The starting design is a nanobody of 113 residues, set against an ADF-H domain-containing protein from an unclassified Phytomonas. The target sequence may be just one domain of that protein.

Target: MIASGITLGNDVSKAMHDVRMKHTRYAVFSINSDGKEIVTTKVGPREATYDQFIEQINLNEPCYVAFDYEYVDGPLISKLLLILWIPDTAKPRIKMLYSSSFDAFACASQGFMRVQVNEAAGLEKSEIVKYIKSHSLLKVS

Starting nanobody: DVQLQASGGGSVQAGGSLRLSCVASQNISKINFMGWYRQVPGSQRERVALIGSKFIDYAGSVEGRFTISRDNAKNSIYLQMNNLKPEDSAVYYCRAYAKDAYWGQGTQVTVSS

Predicted structure:
């Protein structure tokens, strides 16, 4: 399916499924060098923490991340996130490419909460938890 | 795809040591995480140790006794297993997390009391 002129690579649906089914903690995606395809670049084990994930990515370049985010708020809460990391410092053409290509995930991202982040401060755990709580499907607003 | 070749299993008495090795078919500097899992018949594979570029994680049951390490030049990871217990007997599998998650073949570790 081509909604925005970009396609998902063959492996992306499997990577999203593996995160959803708790086989992996996260998957990182990028747009390939010719700008035509979203591809999986890396996956992470269930044991990876959010902090370790942050240390593993290049924050100077945009990416998409499917992440099963777990935190304790009384019970253990599990929330599937699709993070759009589009740093404000990236070149304008690259920022536009990543922001406009997100719709290619529409069918594969059902059940994932979309979170766009443009600055490193927005990736802090406290900010992610605030976002989850304010945008939860269980929240009326 | 990543192909993984594990070796170093064998039989030892309790309190003994073994060192497992796993060689990858690709440059491990490009592999996100690698690690060791183990399986006793009738059970699911369980994590033993994981290693990434700035990350090492151990299962609680092996912490302090096992050490995972990585040698990029030899394209390998290792598991040094000290003070082995009969409960450590299992088939040990190497795993790599790259664009997908891949398994190696197992190597048998048997610890007799």
């Amino acid at each position: 399916m081509i909604a925005s002129g970009i396609t998902l690579g063959n492996d992306v649906s499997k990577a999203m499924h593996d995160v959803r089914m708790k086989h992996t903690r996260y998957a990182v995606f990028s747009i390939n060098s010719d700008g035509k395809e979203i591809v999986t670049t890396k996956v992470g084990p269930r044991e990876a923490t959010y902090d370790q994930f942050i240390e593993q990515i290049n924050l100077n370049e945009p990416c998409y991340v499917a992440f099963d985010y777990e935190y304790v708020d009384g019970p253990l809460i599990s929330k599937l996130l699709l993070i759009l990391w589009i740093p404000d410092t990236a070149k304008p053409r690259i920022k536009m490419l990543y922001s406009s290509s997100f719709d290619a995930f529409a069918c594969a991202s059902q059940g994932f909460m979309r979170v766009q982040v443009n600055e490193a401060a927005g990736l802090e755990k406290s900010e992610i938890v605030k976002y989850i709580k304010s945008h939860s499907l269980l929240k009326v607003s | 795809d990543v192909q993984l070749q594990a070796s170093g299993g064998g039989s030892v008495q309790a309190g003994g040591s073994l060192r497992l090795s796993c060689v990858a078919s690709q440059n491990i500097s490009k592999i996100n995480f690698m690690g060791w899992y183990r399986q006793v018949p009738g059970s699911q594979r369980e994590r033993v140790a994981l290693i990434g570029s700035k990350f090492i994680d151990y299962a609680g049951s092996v912490e302090g006794r096992f050490t995972i390490s990585r040698d990029n030049a030899k394209n390998s990871i290792y598991l040094q297993m000290n003070n082995l217990k009969p409960e450590d007997s299992a088939v040990y599998y190497c795993r790599a997390y790259a664009k997908d998650a891949y398994w190696g073949q197992g190597t048998q570790v048997t610890v007799s009391s």

Residues are numbered sequentially along each chain, with no antibody scheme. All structures and binding effects here are model predictions, and experiments could show something different.

The nanobody sits over a target strand that runs through T41, K42, V43 and G44 into a loop carrying P45 and E47. From CDR1, N32 hydrogen-bonds to the target while F33 lies against it. CDR3 follows the strand, with Y97 covering target V43 to P45 and D100 forming a salt bridge to K14 on a target helix. In CDR2, L50 meets the target loop and F55 meets target Q52, while the framework's R47 pairs with target E47.

Each variant is compared with its parent, the best design up to that point. Substitutions are always in the nanobody.

What happens with D57→N, at a CDR2 position that only grazes target E47? Predicted binding is much weaker, and the model cannot place the variant with confidence. Removing a negative charge near a glutamate might seem harmless, and so faint a contact does not explain the loss. The starting design remains the parent.

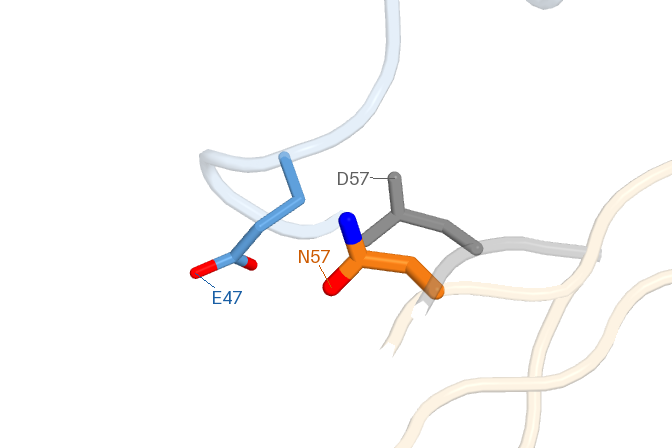
D57→N beside target E47, with the old side chain gray, the new one orange and target residues blue. Dashes in these pictures mark polar contacts in a single prediction; the description keeps to bonds found in a majority of the models.

How does Y97→L fare, given that this CDR3 tyrosine lies across target V43, G44 and P45? The variant is predicted to bind far more weakly, with no reliable docking. Glycine has no side chain, so it leaves a stretch of backbone exposed, and a flat ring probably covers that better than a branched leucine can.

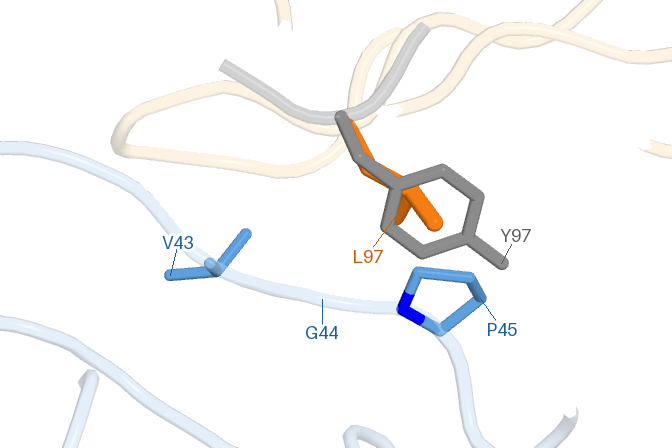
Y97→L, overlaid on the parent's pose, with target V43, G44 and P45.

What about F33→Y, S53→W and D57→Q together? F33 rests on target P45 and Q56, while S53 brushes target Q56 and D57 brushes target E47. Predicted binding is much weaker, and the arrangement of the complex becomes uncertain. Added bulk at 33 and 53 may crowd the interface, but no single substitution can be blamed.

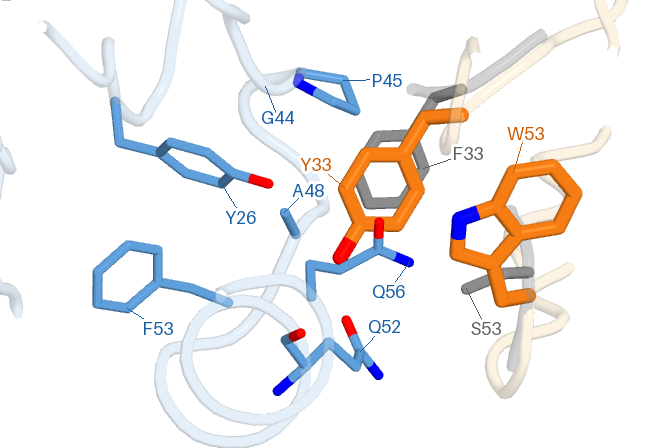
F33→Y and S53→W, overlaid on the parent's pose, near target P45, Q52 and Q56.

What comes of combining F33→T, Y97→T and D100→H? The two rings flank target P45, and D100 pairs with target K14 while sitting near the like-charged target D18. This variant is also predicted to bind far more weakly, and it finds no convincing position. Giving up two broad packing surfaces and a salt bridge at once plausibly leaves too little to hold it.

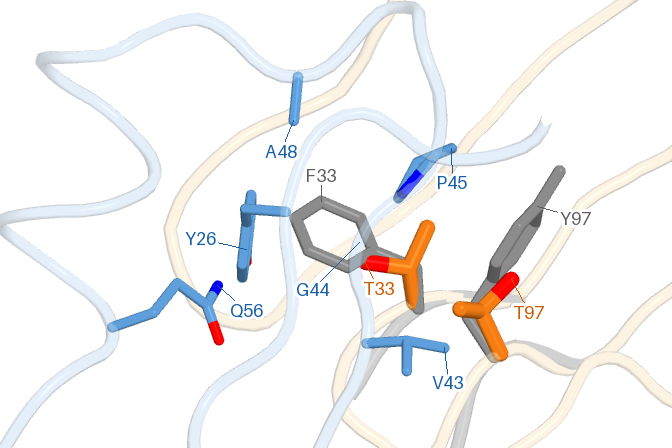
Y97→T and F33→T, overlaid on the parent's pose, around target V43, G44, P45 and Q56.

How does F33→L do alone, putting an aliphatic side chain where the ring meets target P45 and Q56? Predicted binding is much weaker, with no trustworthy model of the complex. Leucine is hydrophobic too, so that property alone does not seem to satisfy this position.

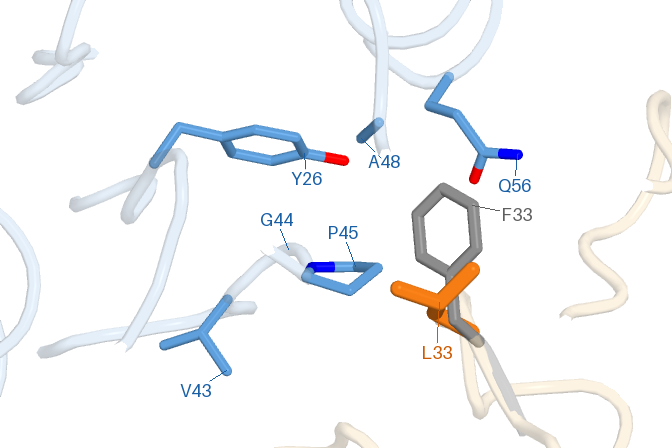
F33→L, overlaid on the parent's pose, near target P45 and Q56.

And F33→I, replacing the same ring against target P45 and Q56 with leucine's isomer? This variant is predicted to bind more tightly and becomes the parent. I33 keeps the contact with target P45 but leaves target Q56, which the nanobody's F55 now picks up. L50 no longer leans on target E47.

Isoleucine branches at the β-carbon, next to the backbone. That compact shape may fit against the proline and let CDR2 settle on the neighboring helix, although the contacts alone do not explain why leucine behaves so differently.

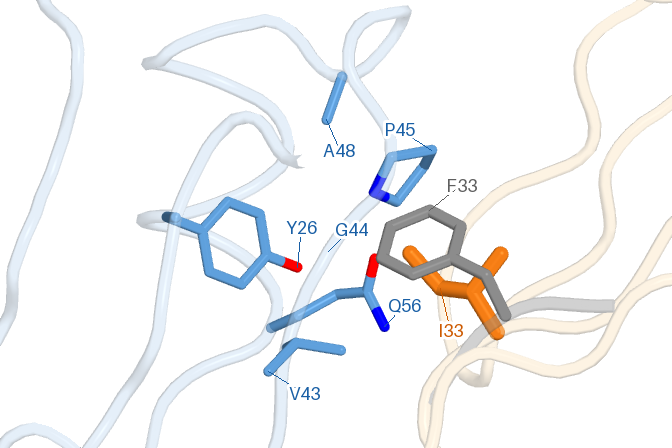
F33→I near target Y26, P45 and Q56.

With I33 in place, what does K99→Y do to a CDR3 lysine that started out resting on target T41? Predicted binding is far weaker, and no dependable pose emerges. A stiff ring may be harder to accommodate beside the strand than a flexible lysine, or the lost positive charge may matter.

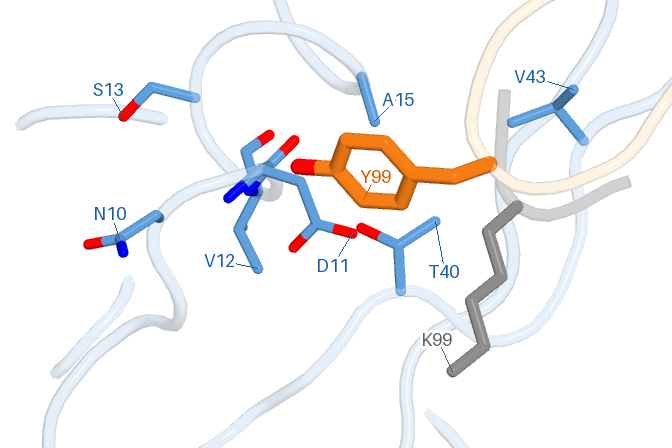
K99→Y, overlaid on the parent's pose, near target D11, T40 and V43.

What is the effect of N32→E, F55→H and A98→W? N32 hydrogen-bonds to target Y26 and the backbone of target V43, and it packs against target K42. F55 covers target Q52 and Q56, and A98 bonds backbone to backbone with target V43. The variant is predicted to bind much more weakly and cannot be positioned reliably. Glutamate lacks the hydrogen-bond donor in asparagine's side chain, which is one possible cause, but the three effects cannot be separated.

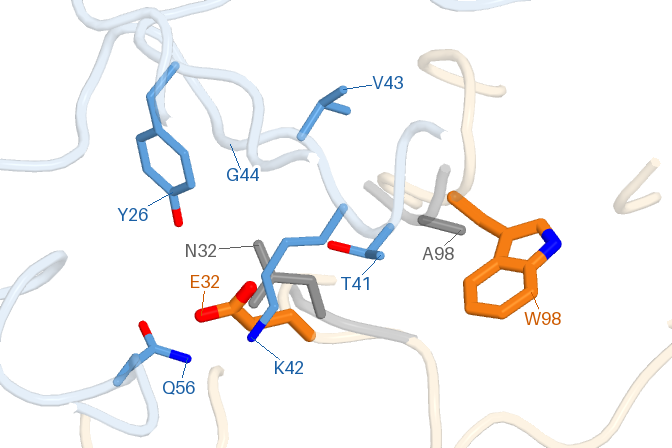
N32→E and A98→W, overlaid on the parent's pose, near target Y26, K42 and V43.

What if N32→I is made by itself, at the residue linking target Y26, K42 and V43? Predicted binding is again much weaker, and the docking is uncertain. Isoleucine's side chain cannot form hydrogen bonds, so the likely cost is the loss of the amide's links to the tyrosine and the strand.

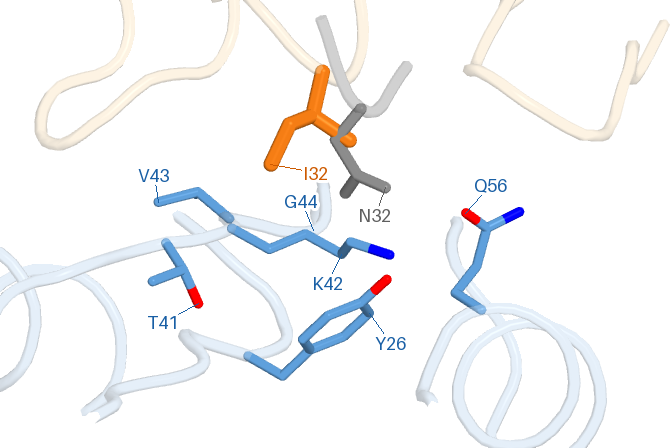
N32→I near target Y26, K42 and V43.

How does D57→E compare, keeping the charge of an aspartate that now just skims target Q52? The variant is predicted to bind more weakly, so the parent stays. E57 lightly touches both Q52 and E47 on the target. Its extra length may bring two negative charges closer together, though such marginal contacts are thin evidence.

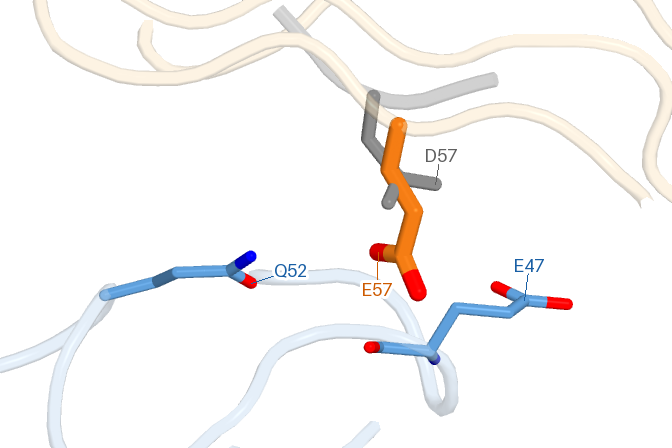
D57→E with target E47 and Q52.

What do I33→V, Y97→F and A98→W do together? I33 sits on target P45, Y97 spans target V43 to P45, and A98 makes the backbone hydrogen bond to target V43. Predicted binding is stronger, and all three substitutions pass into the new parent.

Each new residue keeps its predecessor's contacts, and the nanobody's K54 now packs against target E55. Valine preserves the β-branch, phenylalanine preserves the ring, and the bond at 98 needs no particular side chain. The gain may come from a subtly better fit, but it cannot be assigned to any one substitution.

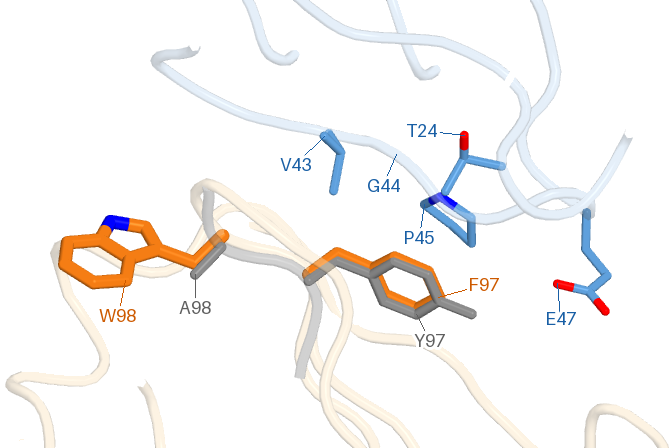
Y97→F and A98→W near target T24, V43, G44 and P45.

What follows from D57→S, K99→Q and A101→L, at positions that make only glancing contact in this parent? D57 is near target Q52, K99 runs along target T40 to V43, and A101 is beside target V43. The variant is predicted to bind far more weakly.

Some new contacts do form. Q99 packs on target T41, L101 reaches target T24, and S57 grazes target E47. That glutamate also gains a salt bridge from R47 and packing from L50, while F55 meets target P45. However, N32 loses the hydrogen bonds it makes to target Q56 in the parent, and the framework's Y37 loses its bond to target E47. The nanobody seems to shift, trading well-placed polar bonds for less useful contacts.

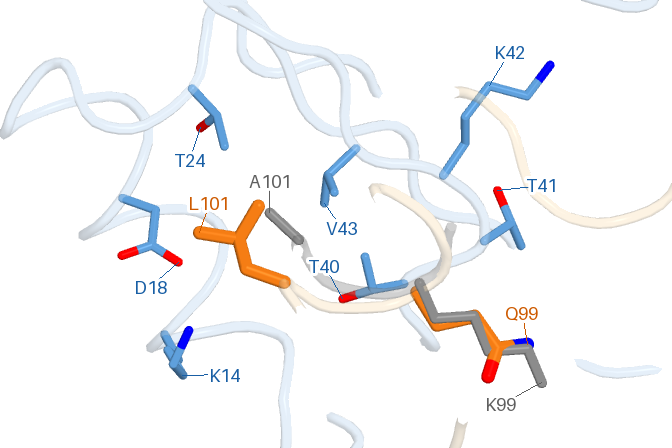
K99→Q and A101→L near target T24, T41 and V43.

How about N32→T, F97→W and K99→H? N32 bonds to target Y26, V43 and Q56, F97 covers target V43 to P45, and K99 skims the strand. Predicted binding is much weaker, and the model settles on no clear pose. Threonine may be too short for the amide's bonds and tryptophan too large for the ring's place, but neither is tested alone.

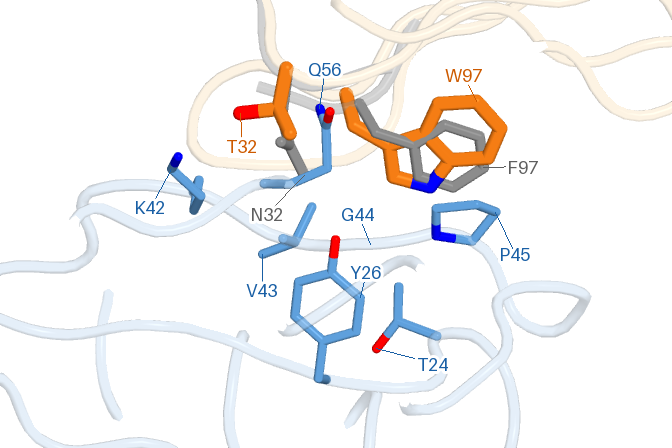
N32→T and F97→W, overlaid on the parent's pose, near target Y26, V43, P45 and Q56.

Where do D57→S, F97→I and D100→E lead? D57 lies at the fringe by target Q52, F97 lies over target V43 to P45, and D100 pairs with target K14, close to target D18. The variant is predicted to bind far more weakly, without a credible placement. Losing the ring echoes the result with leucine at 97, though the other two substitutions may contribute.

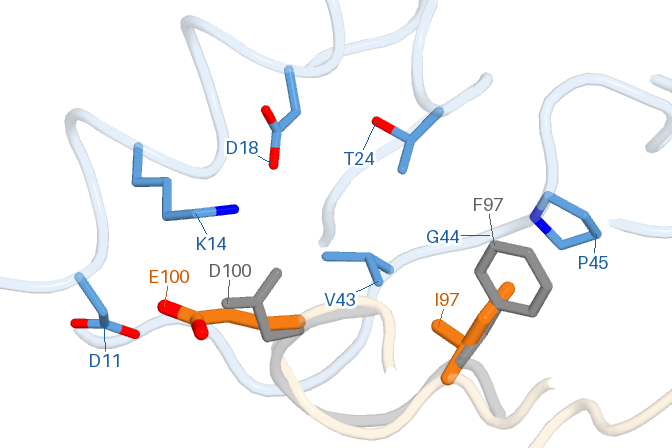
F97→I and D100→E, overlaid on the parent's pose, near target K14, D18 and V43 to P45.

What results from N32→L, F55→Y and W98→D? These alter the amide that bonds to target Y26, V43 and Q56, the ring on target Q52 and Q56, and the residue whose backbone pairs with target V43. Predicted binding is much weaker, and how the variant would sit is unclear. Like isoleucine, leucine at 32 cannot replace the side-chain hydrogen bonds, which could be enough to explain the drop.

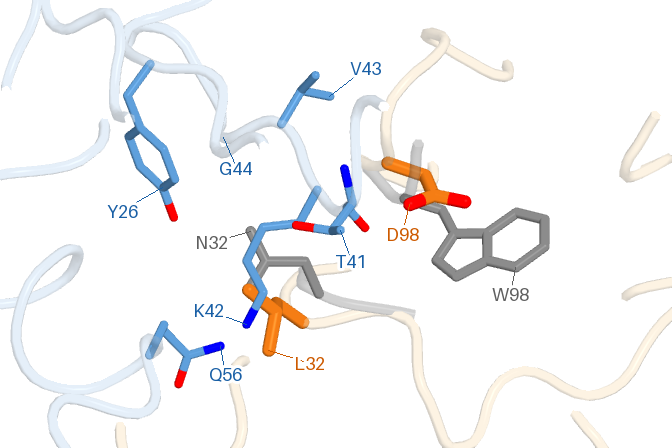
N32→L and W98→D, overlaid on the parent's pose, near target Y26, V43 and Q56.

What does F97→S do alone, where the ring covers target V43, G44 and P45? The variant is predicted to bind far more weakly and has no well-defined pose. A small polar serine would presumably leave most of that surface bare.

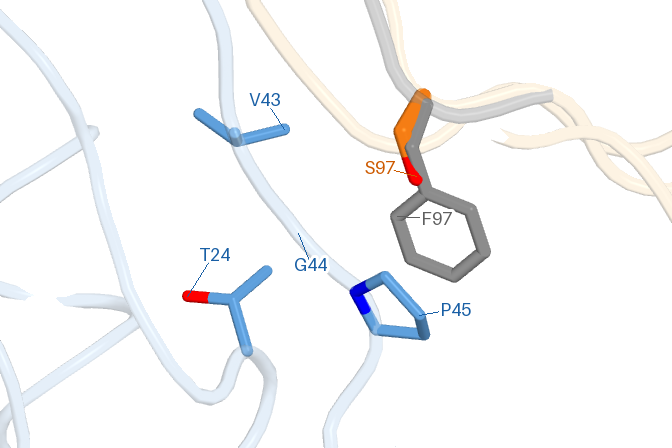
F97→S, overlaid on the parent's pose, with target T24, V43, G44 and P45.

And what of L50→V, D57→H and F97→I? L50 touches target P45, D57 brushes target Q52, and F97 spans target V43 to P45. Predicted binding is much weaker, and the complex cannot be modelled with confidence. Trimming both 50 and 97 probably thins the packing around the proline, although the share of each substitution is unknown.

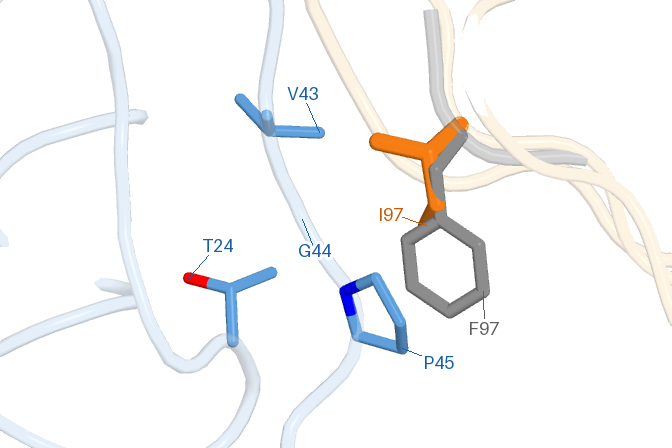
F97→I, overlaid on the parent's pose, with target T24, V43, G44 and P45.

The best design overall differs from the start by F33→V, Y97→F and A98→W. It is predicted to bind much more tightly than the starting nanobody, and its interface is modelled with confidence.

Final nanobody: DVQLQASGGGSVQAGGSLRLSCVASQNISKINVMGWYRQVPGSQRERVALIGSKFIDYAGSVEGRFTISRDNAKNSIYLQMNNLKPEDSAVYYCRAFWKDAYWGQGTQVTVSS

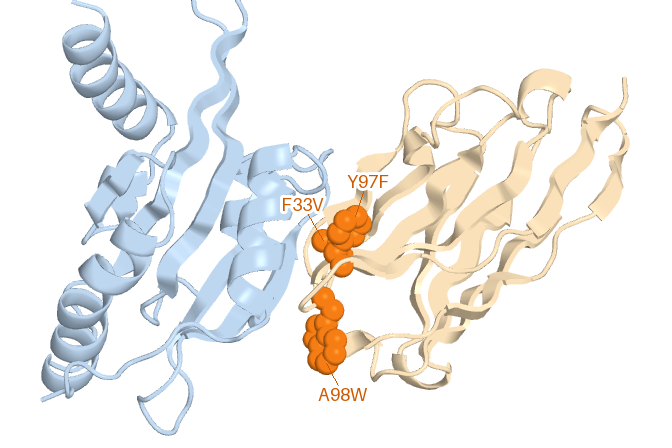
The final complex, with the target pale blue, the nanobody pale orange and the side chains that differ from the start as orange spheres.

For this target, the predictions favor close hydrophobic packing over its V43, G44 and P45. In the nanobody, that means a phenylalanine or tyrosine ring at 97 and a β-branched isoleucine or valine at 33, with L50 alongside. Position 98 supplies a backbone hydrogen bond to target V43 and has room for tryptophan.

Around that core, they favor asparagine at 32, whose hydrogen bonds reach target Y26, V43 and Q56. In the final model, S53, K54 and F55 engage the target helix bearing Q52, E55 and Q56, while Y37 bonds to target E47 and D100 pairs with target K14. None of these supporting positions is tested alone, so their individual importance is less certain.

The clearest things to avoid are leucine at 33, a non-aromatic residue at 97, a hydrophobic residue at 32 and tyrosine at 99. Light contact is no guarantee that a position is free to change, either: every variant that replaces D57 or K99 is predicted to bind more weakly than its parent.